Mutating a 64-residue minibinder against a Nudix hydrolase from Chloroflexia

The target was a Nudix hydrolase from Chloroflexia, or possibly one domain of it. Nudix enzymes typically cleave nucleoside diphosphates linked to some other group.

Target sequence: MKDRRPTFSGEPVAAVGGVVYRKNRRNQIELLLIKKEGGLWSLPKGHIEQGETHSGALLREIHEETGISGSAEQRLCAVSYTILKGGSPRTKIVTYYLVRATGGRPKPSKKEHIARVKWFALATAQNRIKRARLRAIIQQATALLTDGTTPAL

The site studied here was built from several pieces of the target. Its core was strand residues, chiefly Lys45, His47, the run from Ser80 to Lys85, Pro89 and Lys92. Around them lay loop residues Arg4, Arg5, Pro6, Phe8, Leu40, Gly86, Gly87, Lys130 and Arg131, then a short helical stretch, Ala132 to Leu134. Two features stood out: many positive charges, and a few greasy patches between them.

The binder was a small helical protein with an acidic, extended N-terminus.

Starting binder sequence: EEEIDIDEMFDGASDSLEERVKVAKEIVKKYPEYSKAIIIVSADMLSERHGVDYDEILKLIKED

Backbone model:
Amino acid sequence: MKDRRPTFSGEPVAAVGGVVYRKNRRNQIELLLIKKEGGLWSLPKGHIEQGETHSGALLREIHEETGISGSAEQRLCAVSYTILKGGSPRTKIVTYYLVRATGGRPKPSKKEHIARVKWFALATAQNRIKRARLRAIIQQATALLTDGTTPAL
Amino acid sequence: EEEIDIDEMFDGASDSLEERVKVAKEIVKKYPEYSKAIIIVSADMLSERHGVDYDEILKLIKED
């Protein structure tokens, strides 16, 4: 029997992610990247739990994964793709936000399997991200941070 | 429930279909209990990405 294309078997899995930025003492933009064990450099992200707002889930996940506190700002985009959940195909939707760091120090969460958390200069962060999907998100954030359209909106 | 982000498992692979088919086979070996679902989802993703017929990619992933 021919294997058929996947069909979705439930509600989408909702997640949030963040492009977390700060200004260093030379007033230059830096982005926070994470690296999971055995993985590539990536952005912090996590599931929205029952009863959470996007902002609540976002700031909780960033702090849990990285030790960094932040303030959620402009929504950047949402991306969707297929995952397996319990062996069944499901849509995962990840909504990404710009996040201004407000405190904390990088502290990789071993519980979350985060091997490294590090601040990178803006251009370096763009080069470290290999996933096209994430590179596009960082490019959106970079345009906002460097063209004078500030999160004050 | 266990969540497997198949798309993330293609991270680092070149854009060639040949290399991404190899990755799909590796994912199948890593999660043999979900092999049918992984094959179907991987073929759908690669068909969309590379513009190659879904059934052709299914055959490639199933080849030894």
């Amino acid at each position: 029997m021919k294997d058929r294309r996947p069909t979705f078997s439930g509600e989408p899995v909702a997640a949030v992610g963040g492009v977390v930025y700060r200004k260093n003492r030379r007033n230059q933009i830096e982005l926070l990247l994470i690296k999971k064990e055995g993985g590539l450099w990536s952005l912090p992200k996590g599931h929205i739990e029952q009863g959470e707002t996007h902002s609540g889930a976002l700031l909780r996940e960033i702090h849990e994964e990285t030790g960094i506190s932040g303030s959620a700002e402009q929504r950047l985009c949402a991306v969707s793709y297929t995952i397996l959940k319990g062996g069944s195909p499901r849509t995962k939707i990840v909504t990404y936000y710009l996040v201004r760091a407000t405190g904390g120090r990088p502290k990789p969460s071993k519980k979350e399997h985060i091997a490294r958390v590090k601040w990178f200069a803006l251009a370096t962060a763009q080069n470290r991200i290999k996933r096209a999907r994430l590179r596009a998100i960082i490019q959106q954030a970079t345009a906002l941070l460097t063209d004078g359209t500030t999160p004050a909106l | 429930e266990e969540e497997i982000d198949i798309d993330e498992m293609f991270d680092g692979a070149s854009d060639s279909l040949e290399e991404r088919v190899k990755v799909a086979k590796e994912i199948v070996k890593k999660y043999p209990e979900y092999s049918k679902a992984i094959i179907i989802v991987s073929a759908d993703m690669l068909s969309e990405r590379h513009g190659v017929d879904y059934d052709e990619i299914l055959k490639l992933i199933k080849e030894d």

In the starting model, the binder's N-terminal loop ran along the target strands. Glu2 and Ile4 made backbone-to-backbone hydrogen bonds with target Gly86 and Leu84, and Glu3 paired with target Lys85 and Lys92. Binder helix 1 placed Asp7 and Glu8 by target Arg133, Lys45 and Arg131. Helices 3 and 4 covered target Leu84, Pro6 and the Arg4–Arg5 stretch.

Every effect reported below rests on how a structure prediction model scored the interface; the structures and outcomes are computed, not measured. Each mutant was compared with the parent sequence, meaning the best design up to that point, and replaced it only if it was predicted to be better.

The first mutant carried Y34R and S47E. In this variant, the bond with the target was predicted to be far weaker than in the parent sequence, which was kept. In the parent, loop residue Tyr34 had rested on target Gly87, and Ser47 on helix 3 had hydrogen-bonded to target Arg5. The mutant gave no trustworthy placement, so its new contacts cannot be read. Arg34 may have suffered from adding positive charge beside an already positive surface, but the two mutations were not separated.

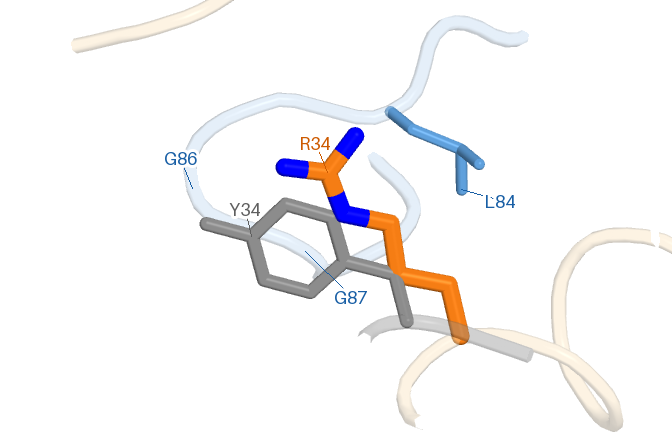
Close-up of Y34R with target residues Leu84, Gly86 and Gly87; the old side chain is gray, the new one orange and the target's residues blue. Throughout, dashed lines are the polar contacts of just the one model drawn; the description keeps to bonds found in a majority of the models.

The next mutant combined I4F in the N-terminal loop with Y54D on helix 4. Against the parent sequence, it lost heavily on predicted affinity. Ile4 had held target Leu84 through a backbone-to-backbone hydrogen bond, while Tyr54 had covered target Arg4 and Arg5 and hydrogen-bonded to the backbone of Arg4. Again the model settled on no reliable pose. Asp54 was probably too small to replace the tyrosine's broad contact, though I4F may have done the damage instead.

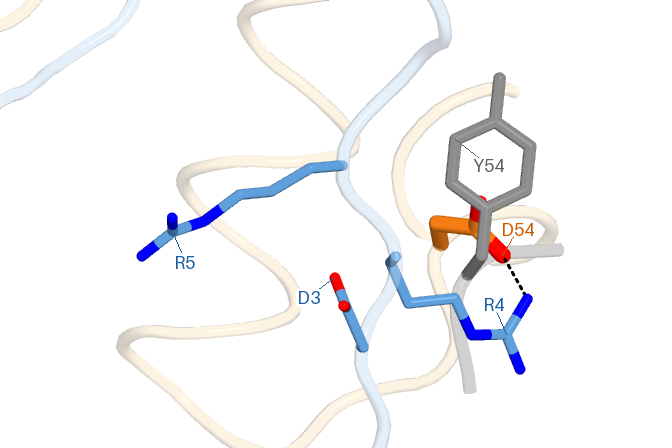
Close-up of Y54D with target residues Asp3, Arg4 and Arg5.

K36E on helix 3 was then paired with L58Y on helix 4. The predicted affinity of this mutant about equalled that of the parent sequence, which was retained. Lys36 had only grazed target Asp3, and Glu36 touched nothing steadily. Leu58 had rested against Asp3; Tyr58 shifted to a faint contact with target Arg4. With so little contact at stake on either side, a small effect is unsurprising.

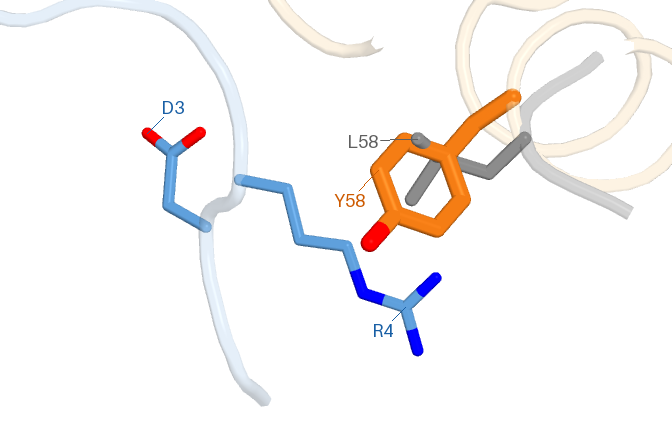
Close-up of L58Y with target residues Asp3 and Arg4.

D11T on helix 1 and D44P on helix 3 came together in the following mutant. The result was a plain loss in predicted affinity. Thr11 still lay against target Arg131 and also reached Leu40, but Pro44 lost the salt bridge that Asp44 had made with target Arg5 and kept only slight contact with Arg4 and Pro6. Hydrogen bonds from Asp5 to Tyr81 and from Ser47 to Arg5 vanished too. Both mutations removed a negative charge facing arginine, a likely contributor.

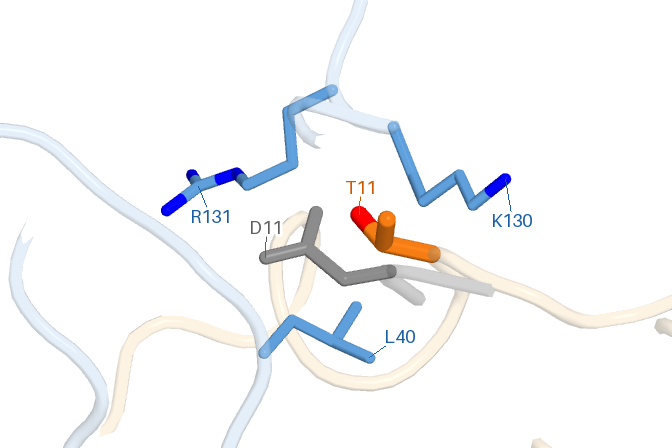
Close-up of D11T with target residues Leu40, Lys130 and Arg131.

Another mutant carried D11Y and Y54I. Its predicted affinity stood below that of the parent sequence. Tyr11 kept contact with target Arg131, but Ile54 merely grazed Arg4, where Tyr54 had covered both Arg4 and Arg5. The hydrogen bonds of Asp5 with Tyr81 and Ser47 with Arg5 were lost as well. The smaller isoleucine probably left the Arg4–Arg5 stretch less covered; how much D11Y added is unknown.

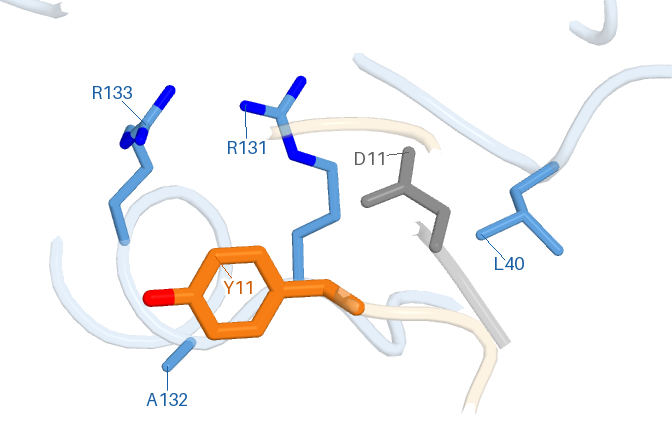
Close-up of D11Y with target residues Leu40, Arg131, Ala132 and Arg133.

D44M and Y54M were tested as a pair on helices 3 and 4. Assessed with both, the binder was predicted to outperform the parent sequence, and they were carried forward. Met44 gave up the salt bridge with target Arg5 but stayed against Pro6, a nonpolar partner that suits methionine. Met54 made no steady contact in this model. Binder Ile38 gained contact with target Leu84, while Val41 lost Pro6 and Pro89 and Ser47 lost its hydrogen bond to Arg5. On balance, the contacts do not explain the improvement.

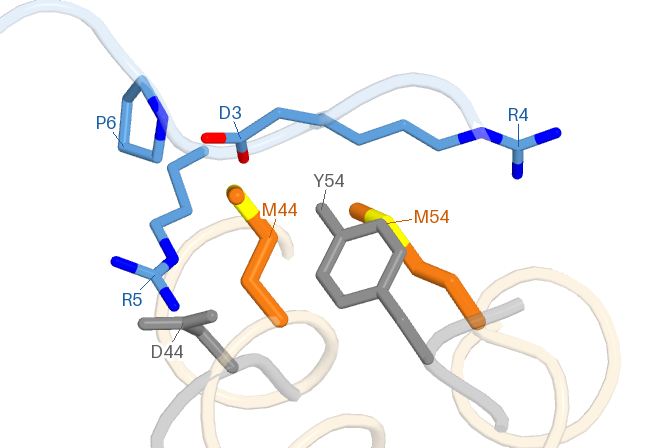
Close-up of D44M and Y54M with target residues Asp3, Arg4, Arg5 and Pro6.

On this new parent, K36E was tried again, now with I40G on helix 3. In the double mutant, the bond with the target was predicted to be about as strong as in the parent sequence, which stayed in place. Neither Lys36 nor Ile40 had been making steady target contact, and Gly40 only grazed Pro6. Nearby, binder Val41 regained Pro6 and Pro89, and Leu58 met Arg4. The mutated side chains probably mattered little because they carried little of the interface.

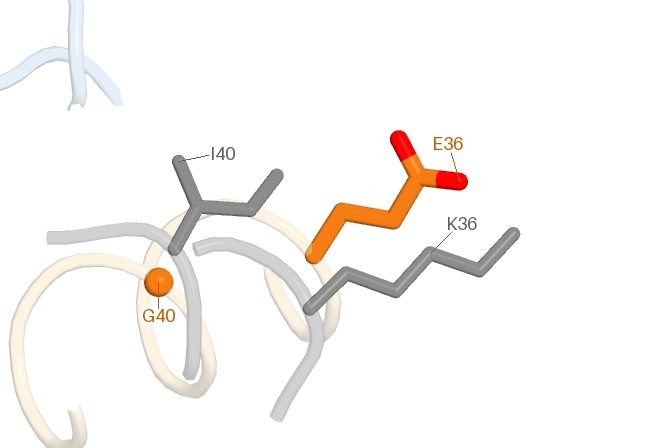
Close-up of I40G and K36E in the binder, with no target residue close enough to be drawn.

E1S and Y34N both altered loop residues. Against the parent sequence, this mutant lost on predicted affinity. Glu1 had rested on target Gly86, and Tyr34 on Gly86 and Gly87. Ser1 and Asn34 made only passing contacts, with Lys85 and with Leu84 and Gly87 respectively, and binder Glu3 lost its salt bridge to Lys85. Both replacements were smaller than the originals, which may account for the thinner contact.

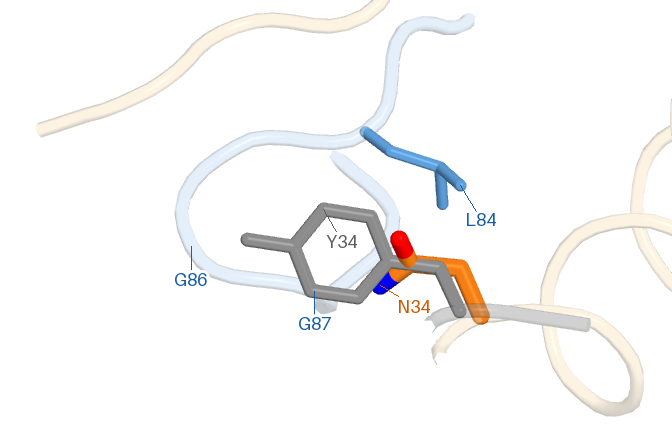
Close-up of Y34N with target residues Leu84, Gly86 and Gly87.

The next pair was E2S in the loop and I6R at the start of helix 1. The predicted affinity of this mutant trailed that of the parent sequence by a wide margin. Glu2 had bonded to target Gly86 through its backbone, and Ile6 had sat against Leu84. No dependable pose emerged, so neither replacement's contacts are known. A charged arginine is a poor substitute for isoleucine against a leucine, which makes I6R a reasonable suspect, though not a proven one.

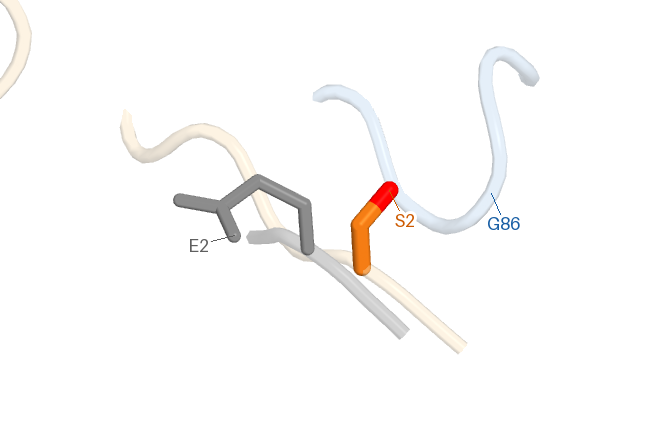
Close-up of E2S with target residue Gly86.

E8L on helix 1 was joined by A37I on helix 3. The outcome was a loss in predicted affinity, and the parent sequence remained. Ile37 kept target Leu84 and added Pro89, and new contacts appeared for binder Ile4, Asp7 and Met44. Yet Leu8 only brushed Lys45, where Glu8 had formed salt bridges with both Lys45 and Arg131, and Asp5 lost Tyr81. An uncharged leucine cannot replace those charge pairs, which probably outweighed the added contacts.

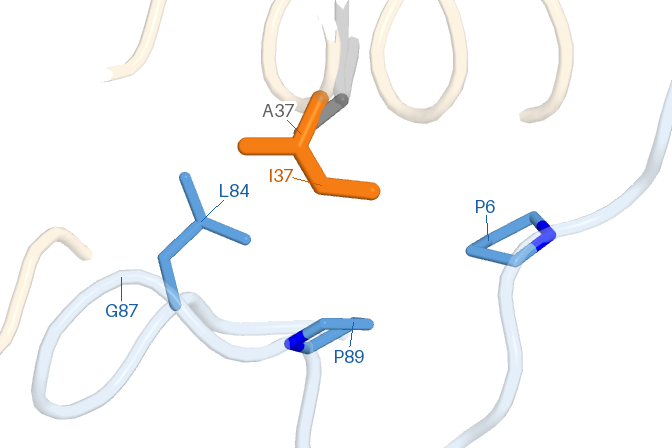
Close-up of A37I with target residues Pro6, Leu84, Gly87 and Pro89.

A37L and M45Y, both on helix 3, followed. Predicted affinity after these mutations stood far below that of the parent sequence. Leu37 held target Leu84 and gained Gly87, but Tyr45 lost the contact that Met45 had made with Thr82. Elsewhere, binder Ile6 came away from Leu84 and Tyr34 from Gly86. Both replacements were bulkier, so crowding between helix and target is a plausible cause, shared in unknown proportion.

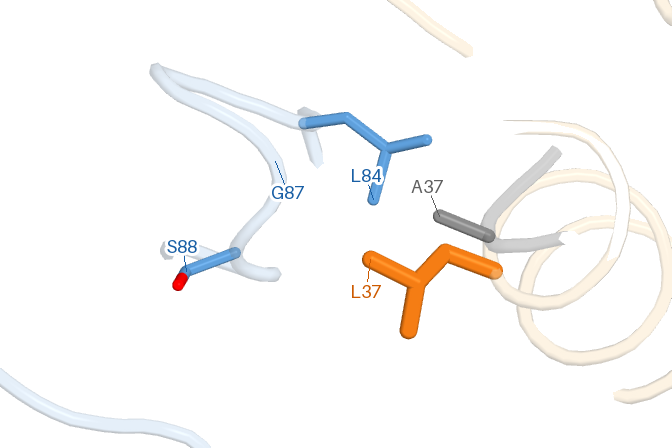
Close-up of A37L with target residues Leu84, Gly87 and Ser88.

E2V and D5N then changed two acidic residues in the N-terminal loop. Assessed with both, the binder was predicted to do better than the parent sequence, and they were carried forward. Val2 preserved the backbone-to-backbone hydrogen bond with target Gly86, which did not depend on the glutamate side chain. Asn5 lost the hydrogen bond to Tyr81 but still lay against Tyr81 and Ile83. Binder Asp7 gained a backbone-to-backbone hydrogen bond with Thr82, plus one from its side chain to Thr82's backbone. These new bonds may account for the gain, which cannot be divided between the mutations.

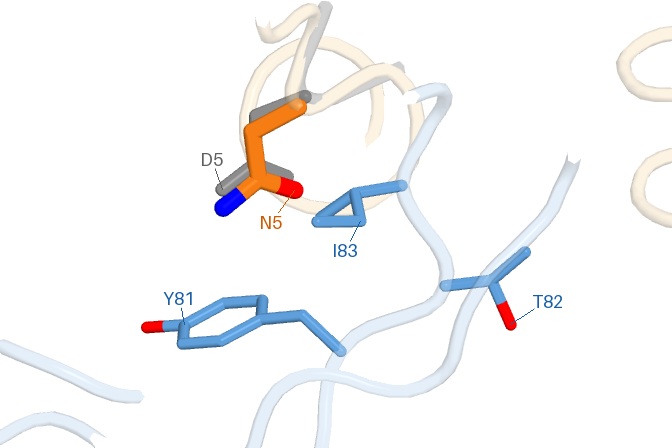
Close-up of D5N with target residues Tyr81, Thr82 and Ile83.

D7K on helix 1 was combined with M54F on helix 4. In this mutant, the bond with the target was predicted to be far weaker than in the parent sequence. Asp7 had been a busy residue, hydrogen-bonded to target Thr82, in contact with Tyr81 and paired with Arg133; Met54 had rested on Arg5. The model offered no convincing pose. Lysine would place a positive charge where Asp7 had met Arg133, a likely source of trouble, but this pair alone could not exclude M54F.

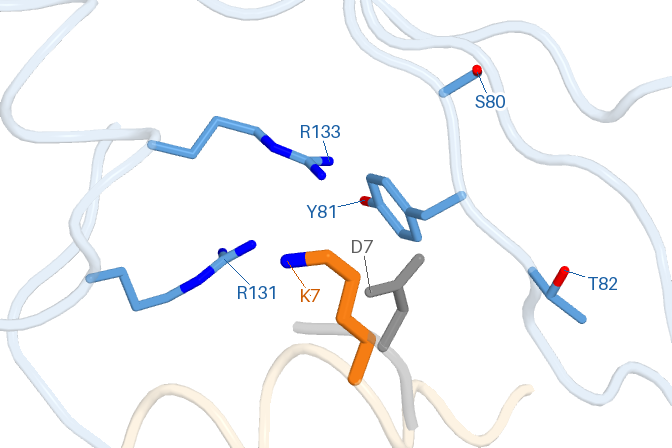
Close-up of D7K with target residues Ser80, Tyr81, Thr82, Arg131 and Arg133.

N5V was tried with D55R on helix 4. Against the parent sequence, the mutant lost badly on predicted affinity. Val5 kept the contacts with target Tyr81 and Ile83, and Arg55 had no steady contact where Asp55 had grazed Met1. Ile6 gained a backbone-to-backbone hydrogen bond with Thr82, but Asp7 lost its own, and Asp11 lost a salt bridge with Arg133. Arginine at 55 also brought positive charge towards a region containing Arg4 and Arg5, which may have hurt; the effect of N5V remains unresolved.

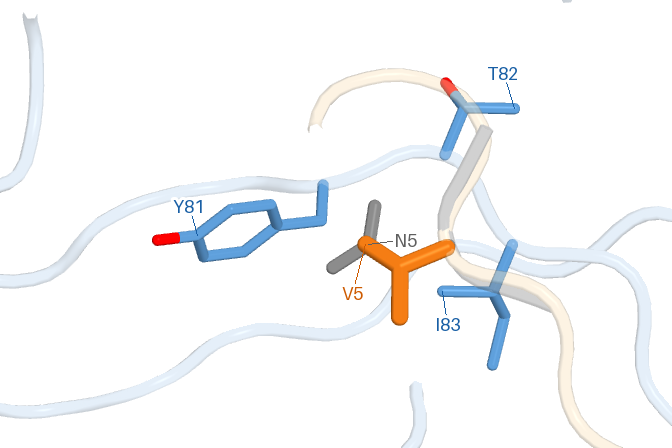
Close-up of N5V with target residues Tyr81, Thr82 and Ile83.

E1G and E8Q each replaced a glutamate. The predicted affinity of the mutant trailed that of the parent sequence by a large margin. Gly1 lost Glu1's contact with target Lys85 and Gly86. Gln8 kept no steady contact, whereas Glu8 had paired with Lys45, touched Tyr81 and Arg131, and hydrogen-bonded to Arg131 through its backbone. Binder Glu3 also lost its salt bridge to Lys85. Glutamine is polar but uncharged, so losing negative charge among lysines and arginines is a likely reason.

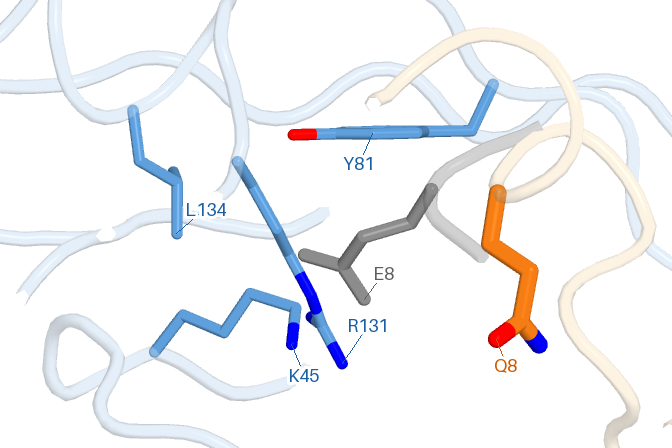
Close-up of E8Q with target residues Lys45, Tyr81, Arg131 and Leu134.

E1D was next, together with a second trial of L58Y. The result was near parity in predicted affinity, and the parent sequence stayed. Asp1 still touched target Gly86 but no longer Lys85. Tyr58 found Met1, where Leu58 had made no steady contact, and binder Glu48 gained a salt bridge with Arg5. Aspartate keeps the negative charge of glutamate, which may be why so little changed.

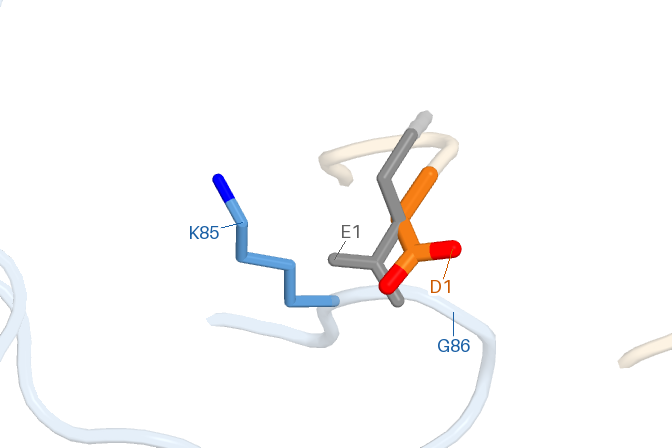
Close-up of E1D with target residues Lys85 and Gly86.

M45L on helix 3 and I57V on helix 4 formed another pair. Predicted affinity after these mutations stood above that of the parent sequence, and both were carried forward. Leu45 kept Met45's contact with target Thr82, and residue 57 had no steady target contact before or after. Elsewhere, binder Asp55 gained a salt bridge with Arg4. That pairing of opposite charges may have helped, but neither mutation can be given the credit.

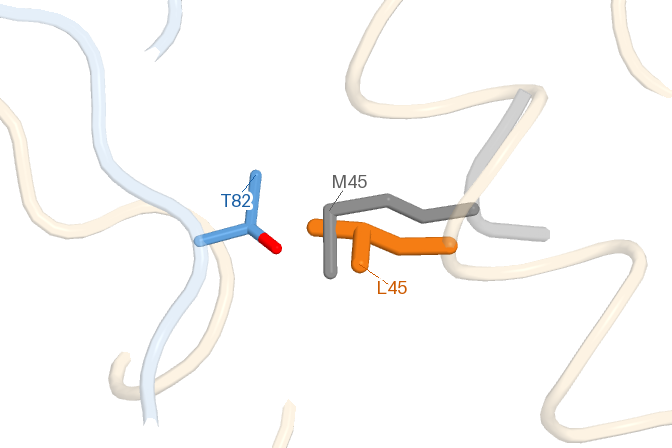
Close-up of M45L with target residue Thr82.

I40G and M54F, each seen before with a different partner, were now combined. Assessed with both, the binder was predicted to perform much like the parent sequence, which was kept. Gly40 only grazed target Pro6, where Ile40 had sat against it, while Phe54 held Arg4 and Arg5 just as Met54 had. Both side chains at 54 are large and nonpolar, which fits the small change. It also makes D7K the likelier culprit in the earlier pairing with M54F.

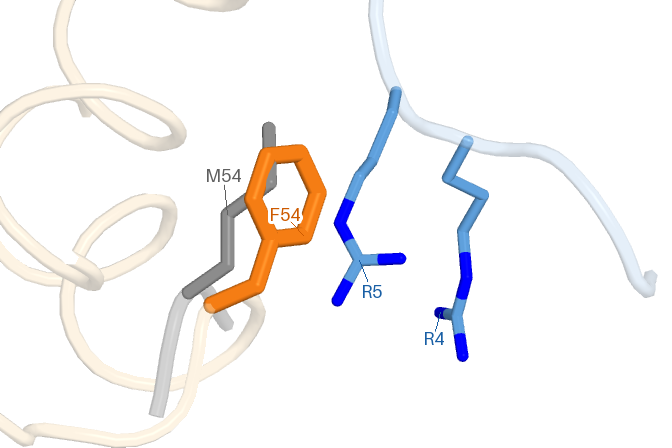
Close-up of M54F with target residues Arg4 and Arg5.

E8V on helix 1 was paired with E48Q on helix 3. In this mutant, the bond with the target was predicted to be far weaker than in the parent sequence. Val8 had no steady contact, whereas Glu8 had formed salt bridges with target Lys45 and Arg131 and touched Tyr81. Gln48 only grazed Arg5. Ile6 gained a backbone-to-backbone hydrogen bond with Thr82, but Asn5 lost Tyr81 and Ile83, and Ile40 lost Pro6. Uncharged valine could not maintain Glu8's charge pairs, a probable main cause.

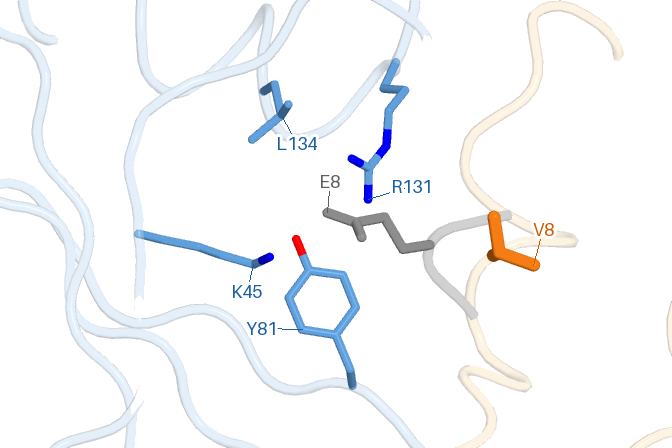
Close-up of E8V with target residues Lys45, Tyr81, Arg131 and Leu134.

The best design overall was therefore the parent sequence that came out of the M45L and I57V mutant. It differed from the start by E2V, D5N, D44M, M45L, Y54M and I57V, and was predicted to bind far better than the starting design.

Final binder sequence: EVEINIDEMFDGASDSLEERVKVAKEIVKKYPEYSKAIIIVSAMLLSERHGVDMDEVLKLIKED

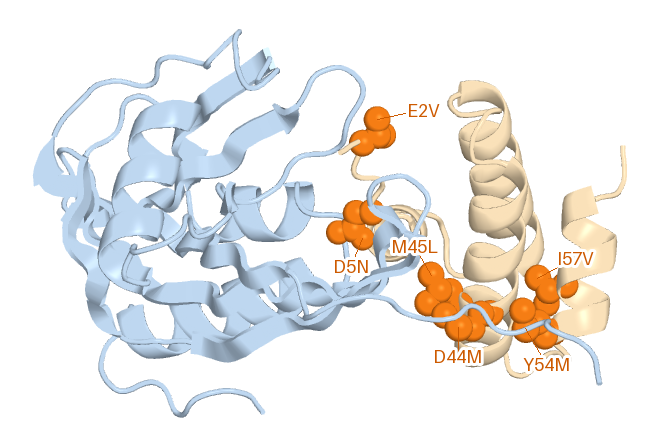
The whole final complex, with the target in pale blue, the binder in pale orange and the side chains that differ from the start as orange spheres.

What did this target want from a binder? The predictions favored negative charge on helix 1, facing the target's basic patch. Glu8 was the clearest case: leucine, glutamine and valine there all came with losses, each alongside another mutation. Asp7, which met Thr82 and Arg133, apparently should not become lysine. Asp11 is probably best left acidic, since threonine and tyrosine both accompanied losses.

In the N-terminal loop, the favored pattern was an extended backbone bonded to target Leu84 and Gly86. Glu3 supplied charge to Lys85 and Lys92 and was never mutated. Position 1 tolerated aspartate, whereas serine and glycine appeared in weaker mutants. Valine at 2 and asparagine at 5 arrived together in a better design, so their separate worth is unknown. Ile6 suited Leu84, and arginine there looks unwise.

On helix 3, the predictions favored modest nonpolar side chains: alanine at 37, methionine at 44 and leucine at 45. Larger residues at 37, proline at 44 and tyrosine at 45 all came with losses. Tyr34 seemed worth keeping over arginine or asparagine. On helix 4, methionine or phenylalanine at 54 could cover Arg4 and Arg5, and an acidic Asp55 could pair with Arg4. Positions 36, 40 and 58 tolerated the changes tried, so they offer little leverage. One loose end remained: binder Arg49 sat close to target Arg133, a pairing of like charges that was never tested. In general, the advice the predictions favor is to meet the target's lysines and arginines with acid, its leucine and prolines with compact nonpolar groups, and to avoid adding positive charge or excess bulk.